The target is a DUF1850 domain-containing protein from the bacterium Desulfovibrio, and the sequence shown may be one domain of it. The binder is a minibinder, a small protein of 73 residues. All structures and outcomes here are computed predictions; no assay has tested whether any of these designs binds.

Target sequence: MRRGLKCLCRLFCAVLALSLQTAPVSASPVAPTGEAVPVLRLRVTDAGGQTRILLPLGNGSTFAIRYIHSVARTPVEDWFAVNDNCLYLEKTVYQDFGAGLPHMPEGGQRMTTAGGHVIISGFHRALPRFDLRVGRIARHTLILPDAGGWREVPLDRVAPPGSALTFRMDDGR

Starting binder sequence: MSEAIRKILEMVENGELEEEDLMIPSPAHSPKYEASLLYEKIKKLAGLTDDDKREEIVEAIEELFKKYKSIYR

Computed backbone of the complex, before any changes:
């Protein structure tokens, strides 16, 4: 009896150590989520349904659309996030700091200043899809993550000015 | 069609406004906010010194946005 307890104590320590070192294999391949996860992409289509941009872009990614507001003639950046396979509007950034702001924060939204910009944040607005007409004056530019920084894609190089483009996340399903 | 809408469209025809000014530039912006911006531009271009016609002009702008907003659903 007492020898069994002593052996159990040693086995306990060894089993605990092995347990701790091997237990993290949540990769239990039997894991209920063993199915392949499709590659999540940003899809931009024209009015005829033609895909103009198809870019791998995962949950947690961010991107922006920069433009010149045709009425105000000031630069604006609208920032989006990818979460839960969906687009969210997260913030708007004004790059002309010296002018009065045309936009005031509404409930839940915050205004801050950083690096010569004014930022209105806290939108957190789901946009499962949205449309955008390519502006000749606005010169809408897509700002995408790239290795080590950002890549700019002028939308007038994607489709002629006046064209309607539809933005959505495409999960392959 | 209202007189305000006709006047605004005339300003576009005359080159005082751009047709793009009648469009909401991004899904991030509310029609009311954009209408306020365009109203102030129209007020200046038309030489208005008060806001007596503001409600009429803003309503006309918002109606024009509906025509063009079909792309922004």

The site on the target combines strands and loops. It offers aromatic surface at Tyr67, Phe80 and Phe130, many positive charges, including Arg73, Arg125, Arg133 and Arg136, and polar partners such as His69, Ser70 and Asp78. The binder meets it mostly through a long loop, residues 18 to 29, and through helix 2, with a smaller contribution from its C-terminal end. In the starting model, binder Glu20 hydrogen-bonds to the target backbone at Arg136, Ile137 and Ala138, binder Ser26 to target Asp78, and binder Glu34 to target His69.

Is Ser26 to Pro, in the binder's long loop, expected to be affinity-enhancing or affinity-reducing? Expected to be reducing, so Ser26 stays. The serine packs on target Tyr67 and hydrogen-bonds to Asp78. Proline keeps the packing but loses that bond, probably because its side chain has no polar group to offer. The binder also shifts, and neighboring Pro25 loses its backbone hydrogen bond to target His140.

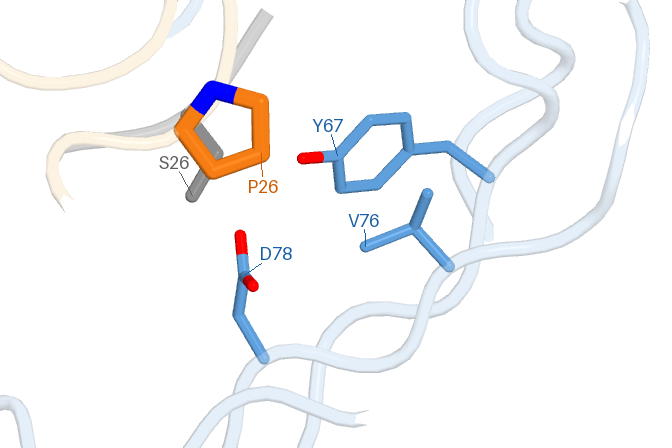
Ser26 to Pro near target Tyr67, Val76 and Asp78, with the old side chain in gray, the new one in orange and the target's residues in blue. In every panel, a dashed line is a polar contact in that particular model; some don't hold up in repeat predictions, and the text doesn't count them.

Would the Ile71 to Lys variant, changed near the binder's C-terminus, be a stronger or a weaker candidate for binding the target? Neither; it seems equivalent in the predictions, and the running best keeps Ile71. The isoleucine packs on target Asp131, whereas the lysine only grazes Ala47, Arg133 and Ala164. A likely reading is that this edge position contributes little, so losing its packing costs little.

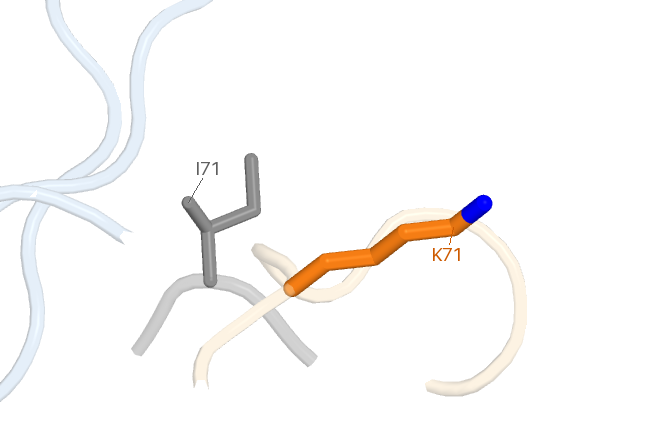
Ile71 to Lys, with no target residue close enough to be drawn.

Is predicted binding gained or reduced with Glu34 to Leu, on helix 2? Reduced, and Glu34 remains. Both side chains pack on target His69, but only the glutamate hydrogen-bonds to it. Nearby binder Leu38 gains packing on target Val71, which apparently does not make up for the lost polar contact.

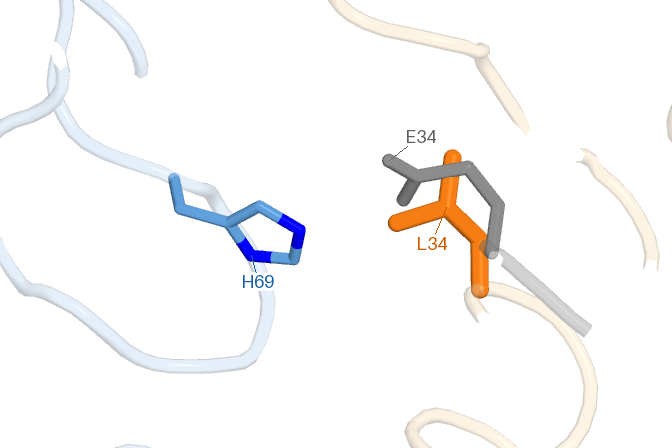
Glu34 to Leu beside target His69.

Is the Met23 to Trp variant, changed in the long loop, predicted to be a stronger or weaker binder than the running best? Stronger, and Trp23 is carried forward. Methionine packs on target Arg133; tryptophan packs on Arg133 and also on Gly162. The larger aromatic surface plausibly covers more of the target here. Binder His29 also picks up a hydrogen bond to target Tyr94.

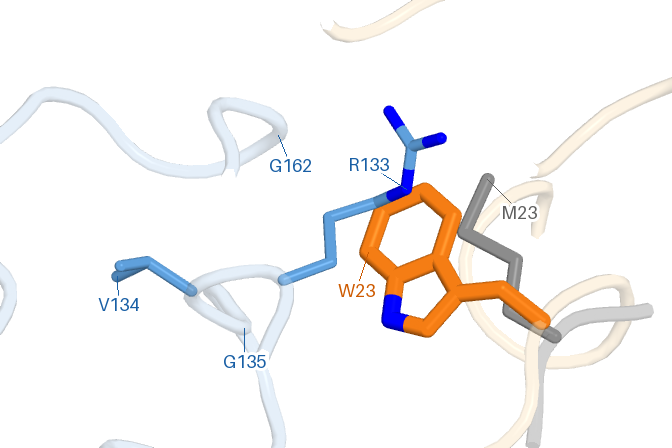
Met23 to Trp near target Arg133, Val134, Gly135 and Gly162.

Is Glu20 to Tyr, in the same loop, expected to be affinity-enhancing or affinity-reducing? Expected to be strongly reducing, so Glu20 is kept. The glutamate packs on target Ser70, Gly135 and Ile137 and hydrogen-bonds to the backbone of Arg136, Ile137 and Ala138. Tyrosine still packs on Gly135 and Ile137, but all those hydrogen bonds go. Extra aromatic bulk seems a poor substitute for them.

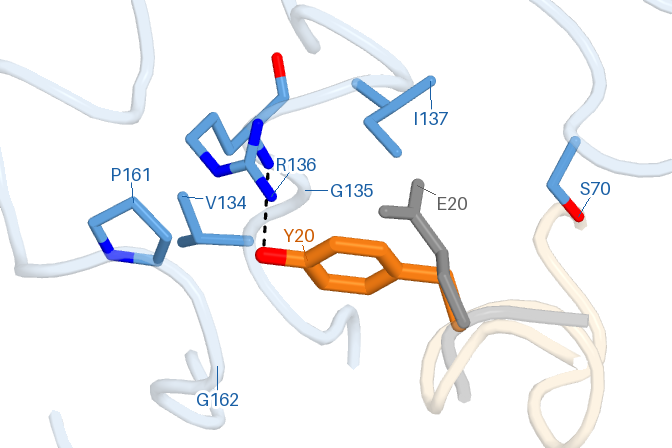
Glu20 to Tyr near target Ser70, Val134, Gly135, Arg136, Ile137, Pro161 and Gly162.

Would the Glu20 to Lys variant be a stronger or a weaker candidate for binding the target? Far weaker, it seems from the model, and Glu20 stays again. The binder now sits differently on the target, and Lys20 merely brushes Arg133, with none of the glutamate's backbone hydrogen bonds. Reversing the charge beside an arginine-rich surface is a likely part of the problem.

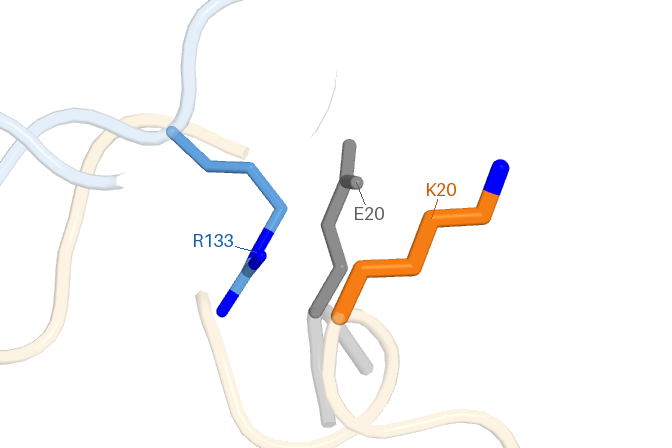
Glu20 to Lys near target Arg133.

Is predicted binding gained or reduced with Glu20 to Ala, Asp21 to Gly and Leu37 to Ala together? Greatly reduced, and none of the three is kept. Ala20 has no steady target contact, Gly21 loses the aspartate's hydrogen bond to target Ser70 and packing on Val71, and Ala37 gives up leucine's packing on His69, Gly100 and Leu101. The binder shifts, and Trp23 loses its packing too. Trimming three side chains probably removes too much contact, though their separate shares cannot be told apart.

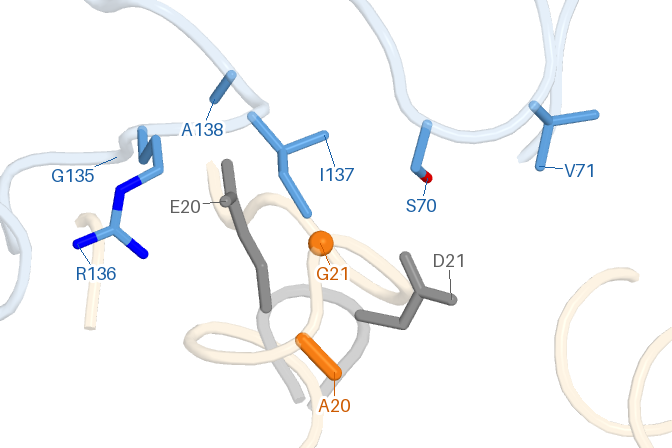
Glu20 to Ala and Asp21 to Gly near target Ser70, Val71, Gly135, Arg136, Ile137 and Ala138.

Is the Arg73 to Gln variant, changed at the binder's last residue, predicted to be a stronger or weaker binder than the running best? Neither, about on par with it, so Arg73 stays. Neither side chain makes a steady contact with the target in these models, which fits the absence of a clear effect.

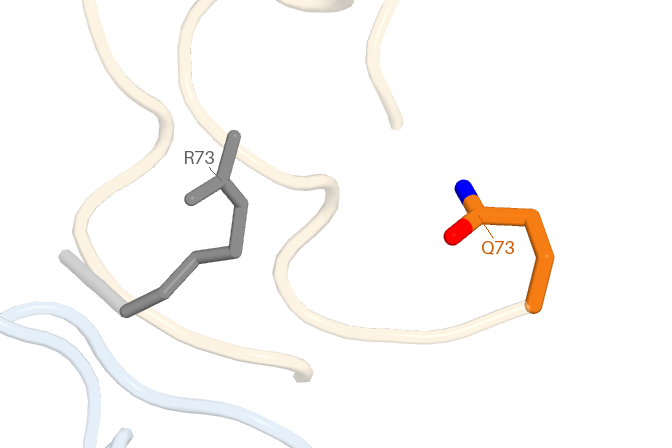
Arg73 to Gln, with no target residue close enough to be drawn.

Are Ala28 to His, Glu34 to Thr and Ile71 to Glu, taken together, expected to be affinity-enhancing or affinity-reducing? Expected to be strongly reducing; all three are dropped. His28 actually gains a hydrogen bond to target Asp78 and packing on Thr92, while keeping its packing on Leu89. Thr34, however, loses all steady contact with His69, as Glu71 does with the target generally. The shorter threonine probably cannot replace the glutamate's contact, but the trial does not isolate which replacement does the damage.

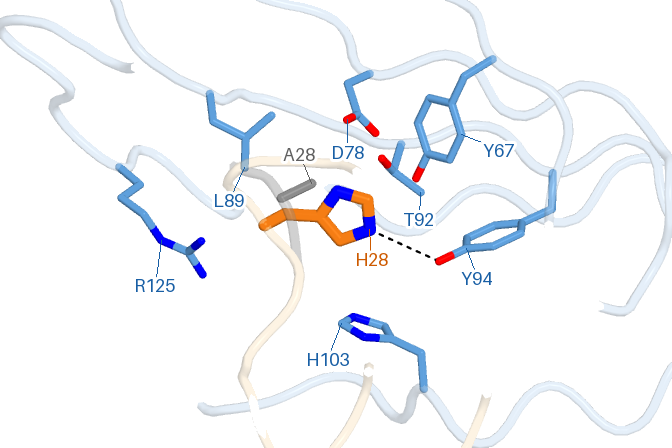
Ala28 to His near target Tyr67, Asp78, Leu89, Thr92, Tyr94, His103 and Arg125.

Would the variant combining Pro25 to Ala, His29 to Gln and Ser70 to Gly be a stronger or a weaker candidate for binding the target? Stronger, it seems by prediction, and all three are carried forward. Ala25 keeps its packing on target Tyr67 and its backbone hydrogen bond to His140, but drops the packing on His69. Gln29 hydrogen-bonds to Tyr67 where His29 bonded to Tyr94. Gly70 touches nothing steadily. Binder Asp21 even loses its contacts with Ser70 and Val71, so the contacts do not explain the gain, and no single replacement can claim it.

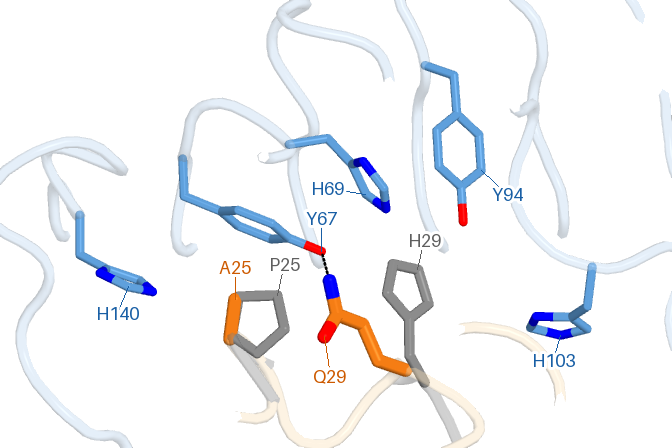
Pro25 to Ala and His29 to Gln near target Tyr67, His69, Tyr94, His103 and His140.

Is predicted binding gained or reduced with Glu20 to Leu, Glu34 to Tyr and Leu37 to Ile together? Greatly reduced, and the running best is unchanged. Neither Leu20 nor Tyr34 holds a steady target contact, so both glutamates' hydrogen bonds vanish, and Ile37 only skims Val71. The binder shifts and Trp23 loses its packing. Losing two polar anchors at once is a plausible cause, but the three replacements remain entangled.

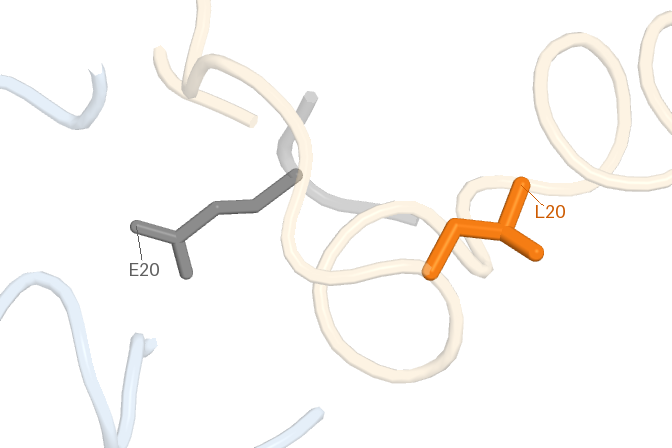
Glu20 to Leu, with no target residue close enough to be drawn.

Is the variant with Glu34 to Tyr alone predicted to be a stronger or weaker binder than the running best? Far weaker, so Glu34 is retained. Tyr34 loses both the hydrogen bond to target His69 and the packing on it, leaving a faint touch on Ser70. This replacement is therefore enough by itself for a large predicted loss, perhaps because the bulky ring does not fit where the glutamate does.

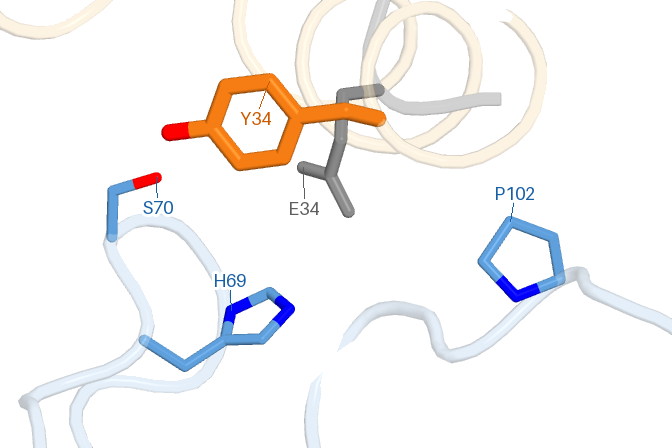
Glu34 to Tyr near target His69, Ser70 and Pro102.

Is Tyr72 to Met, near the C-terminus, expected to be affinity-enhancing or affinity-reducing? Expected to be neither, and Tyr72 stays. The tyrosine packs on target Asp131; the methionine packs on Arg133 and Ala164 instead. One modest set of contacts appears to be exchanged for another.

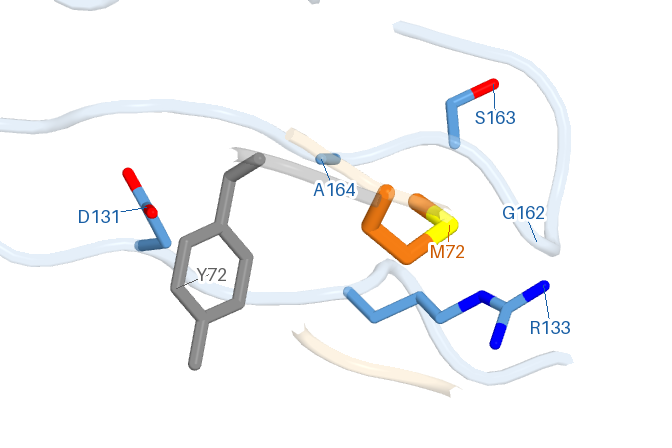
Tyr72 to Met near target Asp131, Arg133, Gly162, Ser163 and Ala164.

Would the variant combining Ser26 to Asn, Glu34 to Lys and Lys41 to Arg be a stronger or a weaker candidate for binding the target? Weaker, it seems in the computed ranking, and none is adopted. Asn26 swaps the contacts with target Tyr67 and Asp78 for packing on Leu132. Lys34 still packs on His69 and gains a hydrogen bond to Ser70, but loses the one to His69. Arg41 bonds to the backbone of Val71, yet lies near target Arg73, a like charge. The new contacts seem not to repay the lost ones, and the blame cannot be divided.

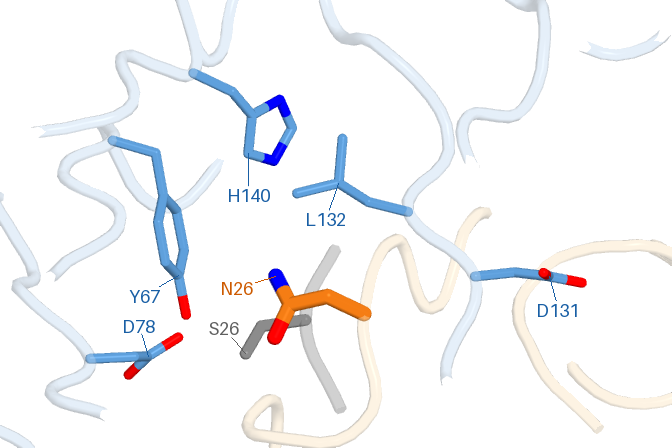
Ser26 to Asn near target Tyr67, Asp78, Asp131, Leu132 and His140.

Is predicted binding gained or reduced with Ile71 to Ala? Gained, and Ala71 is carried forward. The isoleucine packs on target Arg133, while the alanine barely reaches Asp131 and Leu132. Binder Arg73 now packs on target Leu127, but that small change does not clearly account for the improvement.

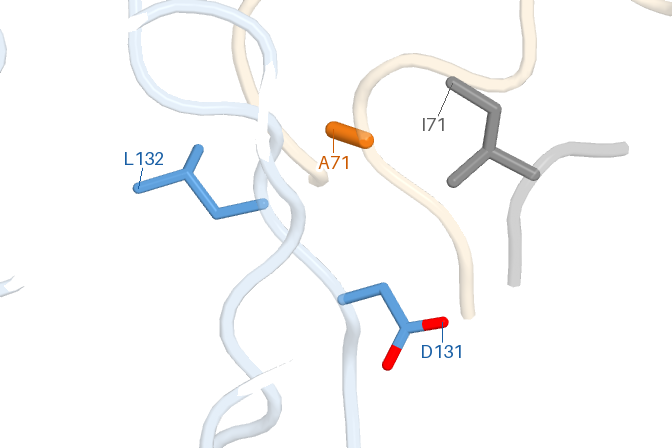
Ile71 to Ala near target Asp131 and Leu132.

This last variant is the overall best, and it is predicted to be far better than the starting design. It carries Trp23, Ala25, Gln29, Gly70 and Ala71.

Final binder sequence: MSEAIRKILEMVENGELEEEDLWIASPAQSPKYEASLLYEKIKKLAGLTDDDKREEIVEAIEELFKKYKGAYR

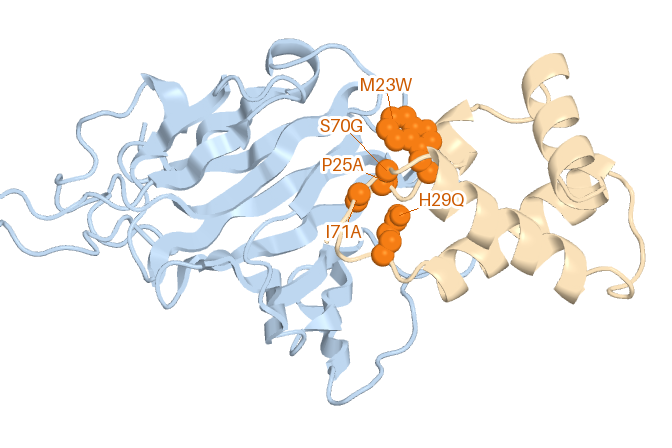
The whole final complex, with the target in pale blue, the binder in pale orange and the side chains that differ from the start as orange spheres.

What does this target want from a binder? The predictions favor a glutamate at binder position 20, reaching the target backbone from Arg136 to Ala138; every replacement tried there goes with a large loss, although alanine and leucine are tested only in company. They also favor glutamate at position 34, hydrogen-bonded to His69. Leucine and tyrosine each fail there alone, and threonine and lysine appear only in losing combinations.

At position 23, a broad aromatic side chain is favored against Arg133 and its surroundings. At position 26, a small polar serine that reaches Asp78 while packing on Tyr67 looks best: proline is worse alone, and asparagine is worse in company. Alanine at 25 and glutamine at 29 belong to a favorable set, but their individual worth is unknown.

The C-terminal end is more forgiving. Position 71 tolerates lysine and favors alanine, while 72 and 73 each accept the one replacement tried. What to avoid, then, is giving up the hydrogen bonds of the two glutamates for bulk or grease, placing positive charge at position 20, and trimming several contact residues at once.